# Fitting a nanobody to an acidic strand of a NifX family protein

An exposed strand offers backbone hydrogen bonds to a partner, but when acidic side chains surround it, that partner must also accommodate negative charges that are well solvated by water. This was the problem posed by the target, a bacterial Fe-Mo cluster-binding NifX family protein. All structures and binding outcomes here were predicted by computer, and none was measured.

Target sequence: MNLRVACATDDGQDLINRHFGDAEAYLIYDVDDENFEQIKEISNSTEDDHDDETEEHADPEKARSIKELLKEEGVQVLLSRQFGPNIKRVRKHFVPVVAKKFRLVDAVRMLKDNLDLVRHQWEKEEERKHIVLDGKNYHRS

Starting nanobody: QVQLVESGGGLVQVGGSLRLSCVVSGSVDNVYSNGWYRQAPGKRREMVADIKKDGTTKYAGSVKGRFTISRDNAKKTSYLQMNNVKPEDTGVYYCRLKTRYLYWGQGTQVTVSS

Co-folded model of the target and the binder:
Amino acid sequence: MNLRVACATDDGQDLINRHFGDAEAYLIYDVDDENFEQIKEISNSTEDDHDDETEEHADPEKARSIKELLKEEGVQVLLSRQFGPNIKRVRKHFVPVVAKKFRLVDAVRMLKDNLDLVRHQWEKEEERKHIVLDGKNYHRS
Amino acid sequence: QVQLVESGGGLVQVGGSLRLSCVVSGSVDNVYSNGWYRQAPGKRREMVADIKKDGTTKYAGSVKGRFTISRDNAKKTSYLQMNNVKPEDTGVYYCRLKTRYLYWGQGTQVTVSS
Repeated sequence: MNLRVACATDDGQDLINRHFGDAEAYLIYDVDDENFEQIKEISNSTEDDHDDETEEHADPEKARSIKELLKEEGVQVLLSRQFGPNIKRVRKHFVPVVAKKFRLVDAVRMLKDNLDLVRHQWEKEEERKHIVLDGKNYHRS
Repeated sequence: QVQLVESGGGLVQVGGSLRLSCVVSGSVDNVYSNGWYRQAPGKRREMVADIKKDGTTKYAGSVKGRFTISRDNAKKTSYLQMNNVKPEDTGVYYCRLKTRYLYWGQGTQVTVSS
């Protein structure tokens, strides 16, 4: 089973060192046991496009939450160095994975190496817990 | 499939001028902006110039008055005119197409020599 993973990034190269929701963009990967492949990059486009006066006529895309955008793209897994205080609500819709890596590619590779653990949490649905990956025998969560 | 191809990079003397071009191929709907970004060695990629759908432009403070972004929608091409270049303008220049998705070119090197 392939998993679709969204990685929080400002520059398309590193994971942000802020909460997942604060990223400028989300890089989407398809990950299976053999490979991972970057599919697209979704802008967190709503923040700066409408810093002007007319908010009620705002672009509908600006009004959409990042949760809705990522669900629409079929994302199942969120990958970041940290998540905000609402991680409990997040895991109702996604598997949150904390990776202790700076580089996106390194984090996605580590996720791929632990894909069965991630699949297991995805299948739990409302009983999901987040996962922490740090490269040690620490992935018990 | 959407592809962005930059051209026009190279070596330029301090105080000189250079024009970068970015051609978009493939079918793209709902373009919000065309942008130019740059990355110097060891630094993060930064915005240089952006031109929105309505023609509104934005520039980084370090290039304002020296660089001009423009767009030819018929040719699906954006341009960055770089005038009075400085050593700190050295880096890889990337075009970006902003829709619901972000698309990036592969980059073109600009090197400003003294």

Numbering is sequential along each chain and follows no antibody scheme. In the starting model, binder CDR3 residues 99 to 102 lay along target residues K40 to S43, while the nanobody's framework reached target D11 and Q13. A script chose the edits, applying each set to the best design so far, called the current lead.

## 1. R100->T and L102->I

Binder R100 hydrogen-bonded through its backbone to target S43 and formed a salt bridge with target E72, but lay near positively charged target R64. Binder L102 rested against target A25, E41 and S43.

Predicted binding was greatly improved, and this design became the current lead. T100 and I102 kept the backbone pairing with target S43 and E41, and framework R45 and W104 gained packing against target Q13 and D11. Relief of charge repulsion may have outweighed the lost salt bridges, though neither edit was tested alone.

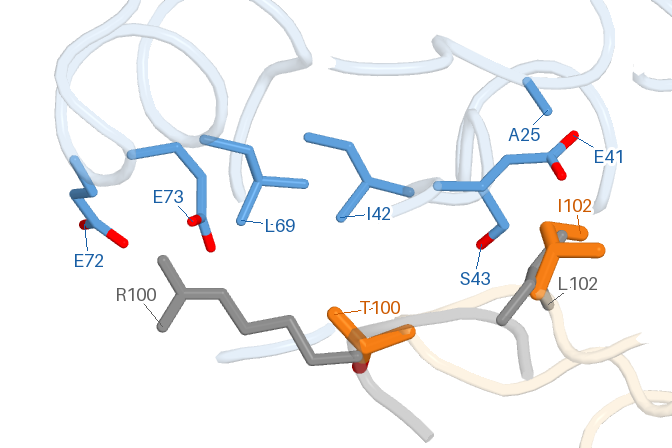
R100->T and L102->I near target A25, E41, S43 and E72, with old side chains gray, new ones orange and target residues blue. Here and below, any dashes link polar atoms that lie close in one sampled model; the description keeps to bonds found in a majority of the models.

## 2. R96->I and T100->D

Binder R96 formed a salt bridge with target E24, and binder T100 paired with the backbone of target S43. A large predicted loss followed, and the nanobody could not be placed reliably. Removing a positive charge while adding a negative one probably suited this acidic surface poorly.

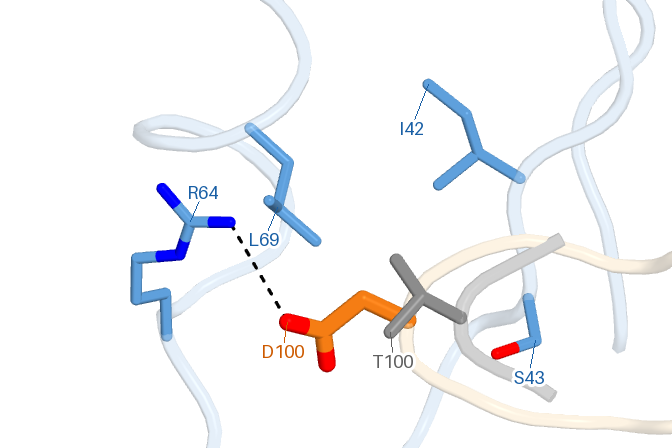
T100->D beside target I42, S43, R64 and L69.

## 3. Y101->N and I102->L

Binder Y101 lay against target K40 and I42 and hydrogen-bonded to target E73, while binder I102 touched target A25, E41 and S43. The design was predicted to bind far more weakly, with no dependable bound arrangement. Leucine had fitted at the start, so suspicion fell mainly on losing the aromatic ring.

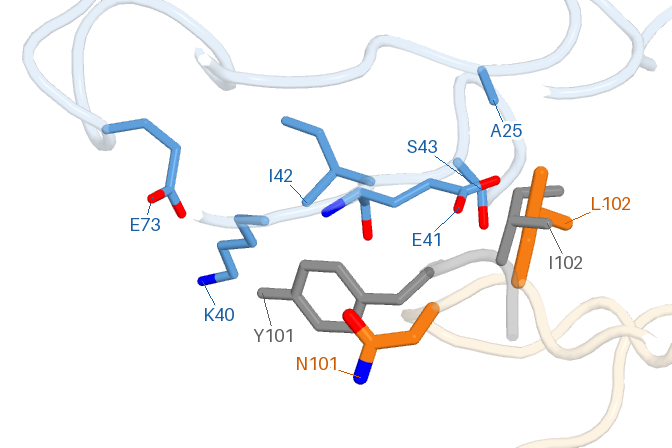
Y101->N and I102->L with target A25, K40, I42 and E73.

## 4. Y101->R and I102->T

These edits replaced the binder's ring over target K40 and I42 and its hydrophobic contact with target A25. The modelled interface deteriorated sharply, leaving the docking uncertain. Arginine might have been repelled by target K40, and threonine offered less nonpolar surface than isoleucine.

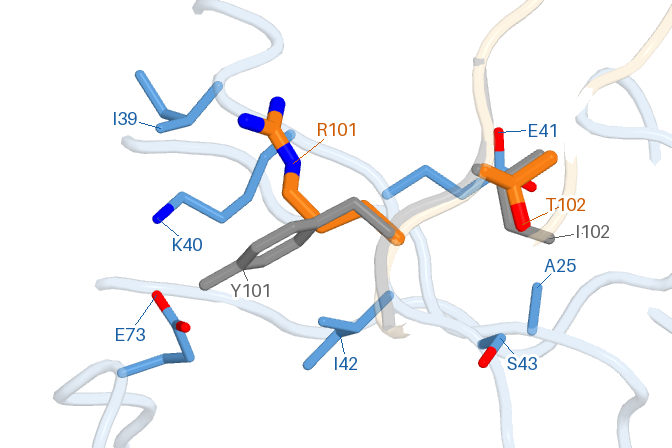
Y101->R and I102->T laid onto the current lead's pose, near target A25, K40, I42 and E73.

## 5. T100->H and I102->Q

Binder T100 and I102 paired with the backbones of target S43 and E41, respectively. Predicted binding was reduced. Both pairings survived, and Q102 even added a hydrogen bond to target S43, so the contacts did not explain the loss. Stripping water from larger polar side chains was one possible cost.

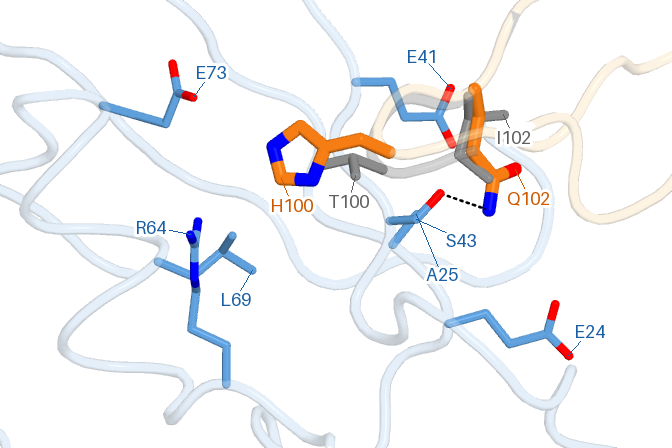
T100->H and I102->Q among target A25, E41, S43 and R64.

## 6. K53->G and T99->D

Binder K53, in CDR2, had no persistent target contact, whereas the backbone of binder T99 hydrogen-bonded to target S43. This design was predicted to bind much worse, and no trustworthy complex emerged. As in design 2, both edits made the binder more negative, plausibly a handicap against an acidic partner.

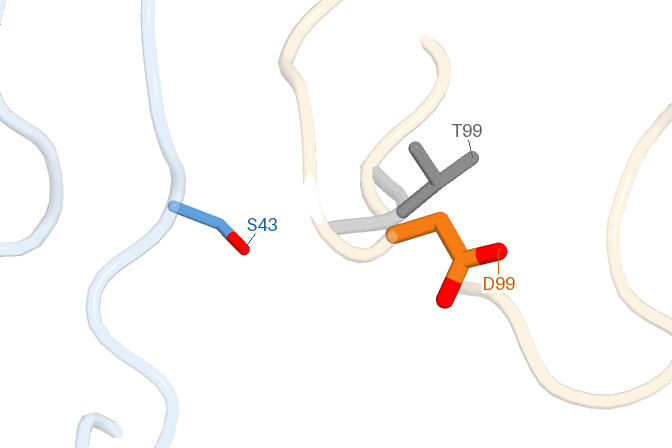
T99->D next to target S43.

## 7. N30->M and K98->R

Binder N30, in CDR1, made no lasting contact. Binder K98 leaned on target S43 and D48, forming a salt bridge with the latter.

The result was a large predicted loss. M30 remained unengaged, while R98 traded the salt bridge for hydrogen bonds to target S43 and the backbones of target E24 and N44. Binder R44 also came near target R103, a possible repulsion, but the contacts did not reveal which edit was responsible.

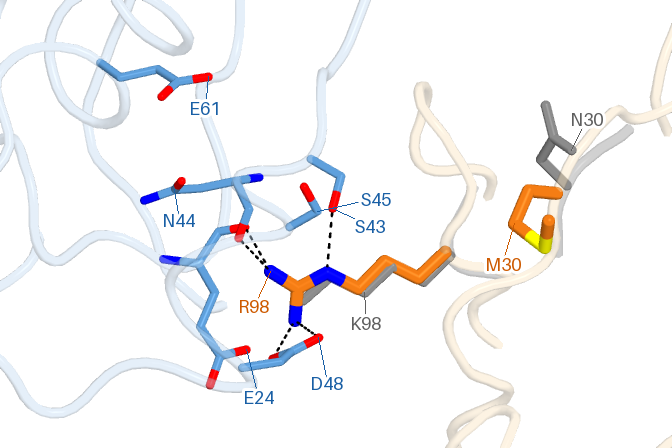
N30->M and K98->R with target E24, S43, N44, D48 and E61.

## 8. Y32->I and I102->F

Binder Y32 only grazed target S43, while binder I102 sat against target A25, E41 and S43. Predicted binding fell steeply, and the model settled on no convincing placement. Phenylalanine may have been too bulky to let the backbones pair, although a contribution from I32 could not be excluded.

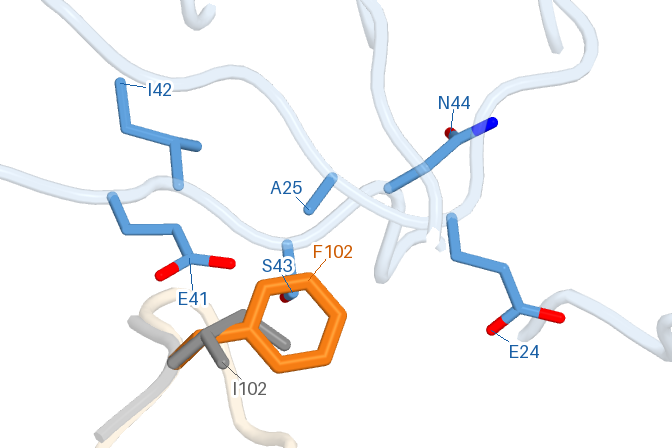
I102->F beside target E24, A25, E41 and S43.

## 9. K98->R and I102->V

Binder K98 had its salt bridge to target D48, and binder I102 reached target A25 as well as the strand. The modelled interface improved, making this design the current lead, with T100, R98 and V102 carried forward.

R98 lay against target E24 and hydrogen-bonded to the backbones of target E24 and N44, a role suited to arginine's broad donor group. V102 gave up target A25 but held the strand. Elsewhere, binder Y32, Y37 and R96 gained contacts with target S43, D11 and D10, respectively. The smaller valine may have allowed closer seating, since design 7 showed that R98 did not guarantee a gain.

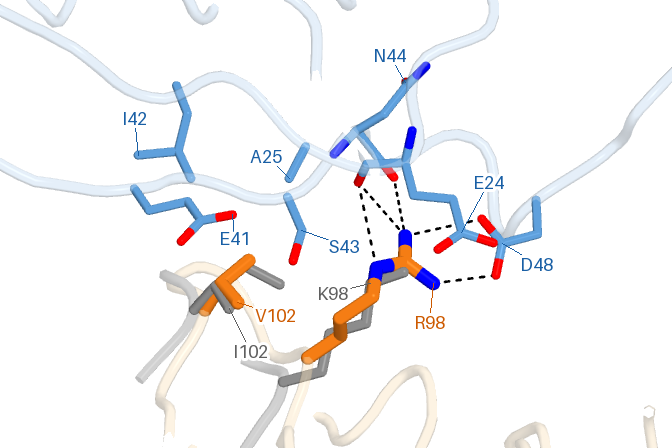
K98->R and I102->V near target E24, A25, E41, N44 and D48.

## 10. Y32->W and R98->K

Binder Y32 now rested on target S43 and S45, and binder R98 engaged target E24 and N44. The design was predicted to bind more weakly. W32 kept the same partners, and K98 lost target N44 but formed a salt bridge with target E47. Binder Y37 and R96 lost their contacts with target D11 and D10, which may account for the decline.

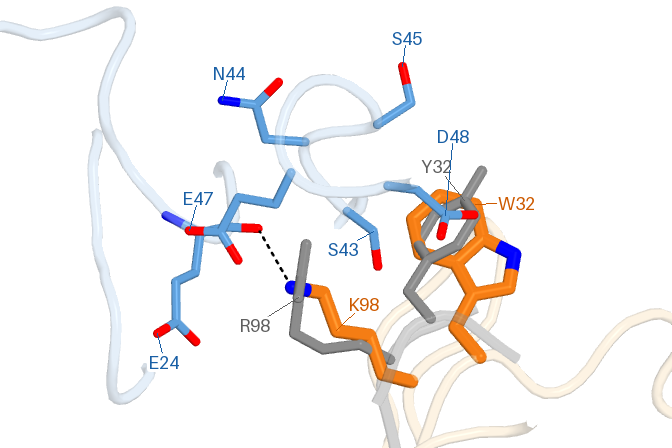
Y32->W and R98->K with target E24, S43, S45 and E47.

## 11. Y32->I and R98->K

The same binder positions changed, replacing the ring over target S43 and S45 and the arginine at target E24 and N44. Predicted binding was essentially unchanged, and the current lead stayed. I32 scarcely reached target S43, while K98 formed a salt bridge with target E24. The contacts with target D10 and D11 persisted, suggesting that lysine could serve when that loop stayed engaged.

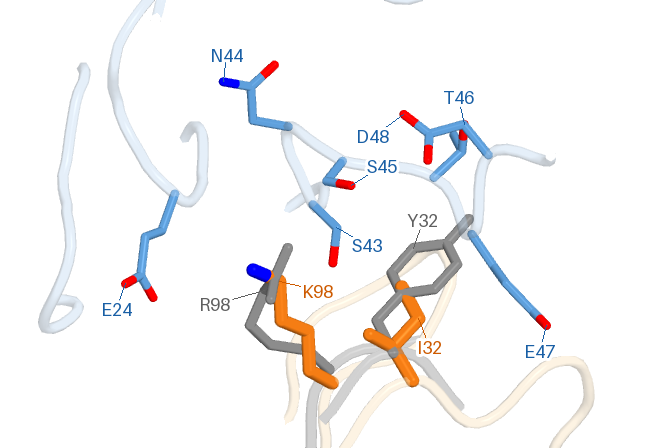
Y32->I and R98->K near target E24, S43, N44 and S45.

## 12. T100->S and V102->N

Binder T100 and V102 held the backbone pairing with target S43 and E41. The modelled interface deteriorated. S100 touched target L69 and N102 added a hydrogen bond to target E41, but the nanobody shifted, and binder Y32, Y37 and R45 lost packing. The new contacts apparently did not repay that disturbance.

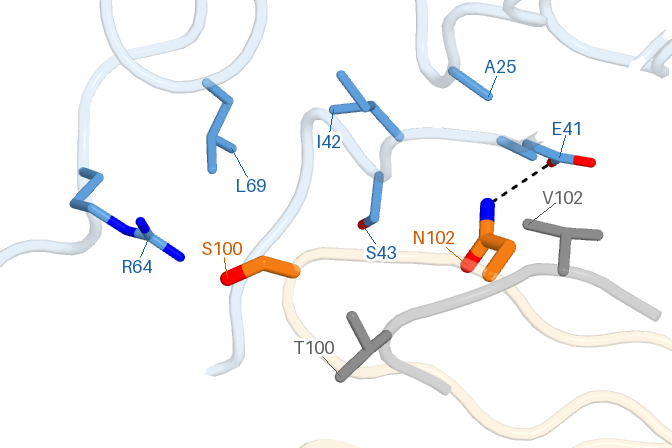
T100->S and V102->N beside target E41, S43 and L69.

## 13. R98->K and V102->M

Binder R98 bonded to the backbones of target E24 and N44, and binder V102 nestled against target E41 and S43. This pair brought a predicted loss. K98 formed salt bridges with target E24 and D48, and M102 kept valine's partners, yet the contacts that binder Y32, Y37 and R96 had gained in design 9 disappeared. The longer methionine may have prevented close seating.

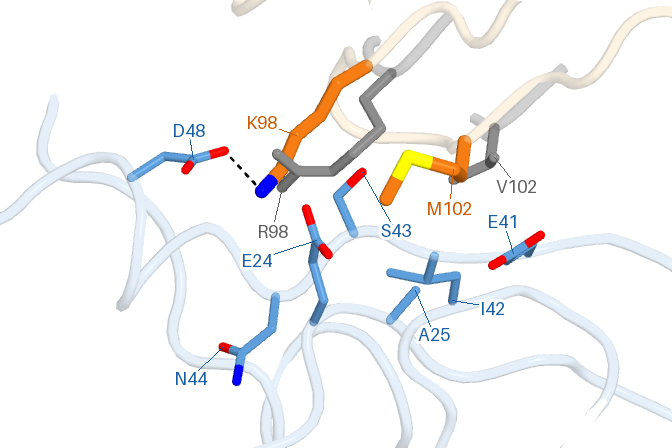
R98->K and V102->M with target E24, E41, S43 and D48.

## 14. Y101->K and V102->I

Binder Y101 covered target K40 and I42, next to binder V102 on target E41 and S43. Predicted binding was greatly reduced, with no reliable docking. Isoleucine had served in an earlier lead, so the likelier cause was replacing the ring with a positive charge beside target K40.

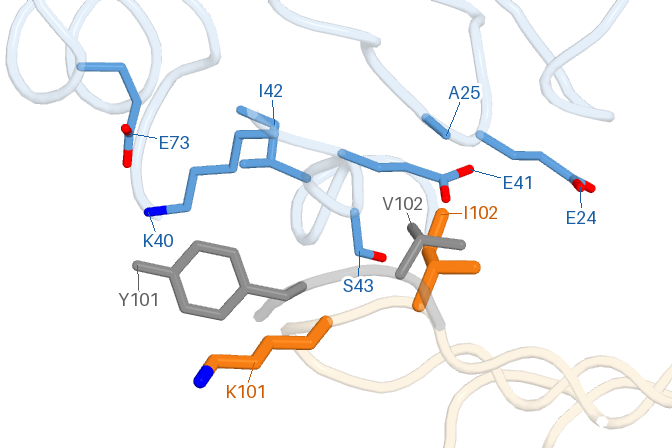
Y101->K and V102->I near target K40, E41, I42 and S43.

## 15. R98->Y and Y101->N

Binder R98 contacted target E24 and N44, and binder Y101 lay across target K40 and I42. The design was predicted to bind far worse, and its position on the target was unresolved. Losing a positive charge and the packing at position 101 could each have contributed.

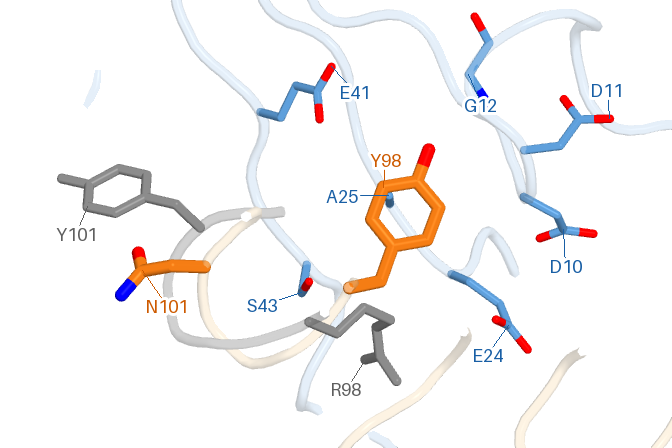
R98->Y and Y101->N with target D10, D11, E24, E41 and S43.

## 16. R96->P and Y101->W

Binder R96 bonded to the backbone of target D10 and formed a salt bridge with target E24, while binder Y101 touched target K40 and I42. Predicted binding was reduced. P96 made no stable contact, whereas W101 kept the ring's packing and extended it to target E73. Unlike the nonaromatic replacements, tryptophan appeared compatible with docking, so losing R96 was the more plausible cost.

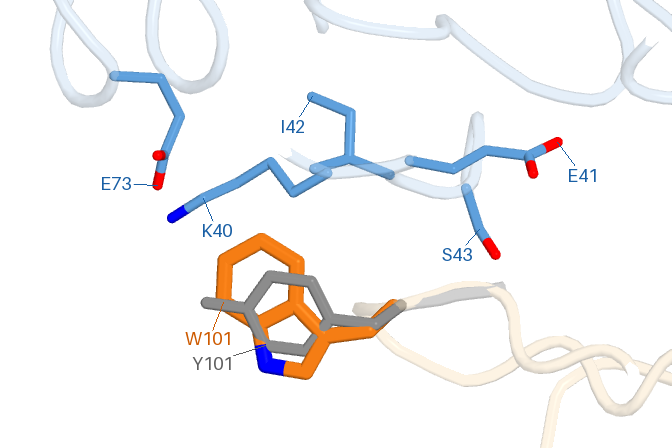
Y101->W against target K40, I42 and E73.

## 17. Y32->A and R98->H

Binder Y32 lay on target S43 and S45, and binder R98 reached target E24 and N44. The modelled interface deteriorated severely. A32 no longer engaged the target, and H98 contacted target S43 instead of arginine's partners. Histidine, shorter and mostly neutral, probably substituted poorly near target E24, and the lost ring at position 32 may have added to the cost.

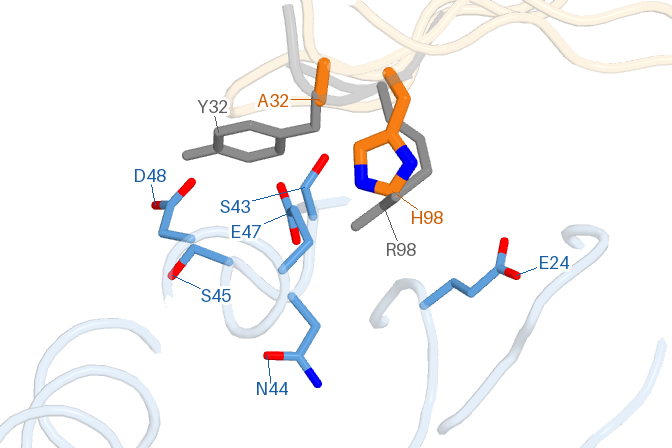
Y32->A and R98->H near target E24, S43, N44 and S45.

## 18. R98->N and T100->I

Binder R98 hydrogen-bonded to target E24 and N44, and binder T100 paired with target S43. The predicted loss was large. I100 preserved the backbone pairing, but N98 found no regular partner, and binder Y37 left target D11. This again suggested a need for length and positive charge at position 98, although I100 could have shared the blame.

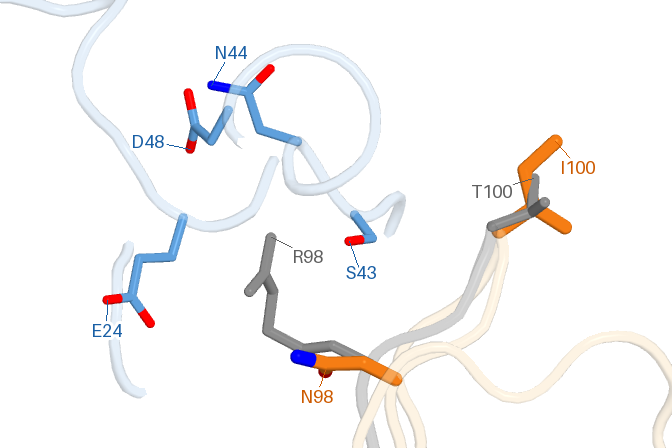
R98->N and T100->I beside target E24, S43, N44 and D48.

## What the predictions favor at this site

Design 9 was the best overall. It carried K98->R, R100->T and L102->V relative to the start and was predicted to bind far more tightly, with a confidently modelled interface.

Final nanobody: QVQLVESGGGLVQVGGSLRLSCVVSGSVDNVYSNGWYRQAPGKRREMVADIKKDGTTKYAGSVKGRFTISRDNAKKTSYLQMNNVKPEDTGVYYCRLRTTYVYWGQGTQVTVSS

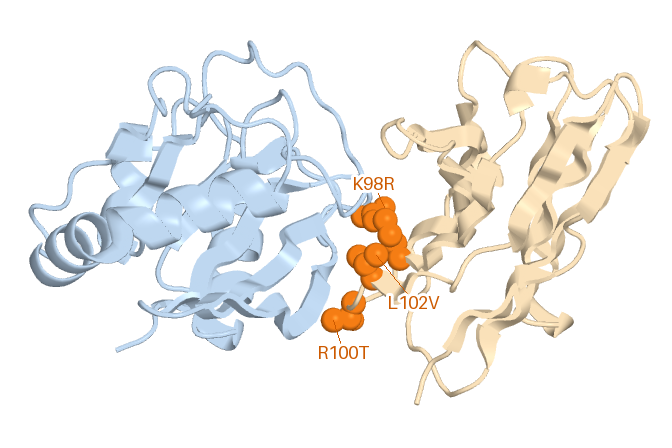
The whole final complex, with the target pale blue, the binder pale orange and side chains that differ from the start as orange spheres.

The predictions favor a CDR3 whose residues 99 to 102 use their backbone to hydrogen-bond with target E41 and S43. Because edits came in pairs, the side-chain preferences are inferences. Binder position 101 appears to need an aromatic ring over target K40 and I42. Position 102 does best with a compact, branched hydrophobic residue such as valine or isoleucine, and position 100 with small, neutral threonine.

Around that strand, the models favor long, positive side chains near target E24: arginine at binder position 96, and arginine or sometimes lysine at 98. Framework Y37, Q39, R45 and W104 support the interface at target D11 and Q13.

The changes to avoid are added negative charge, a nonaromatic residue at 101, a bulky or polar one at 102, and an uncharged one at 98. An extra hydrogen bond or salt bridge is no assurance of better predicted binding, especially when the surrounding packing loosens.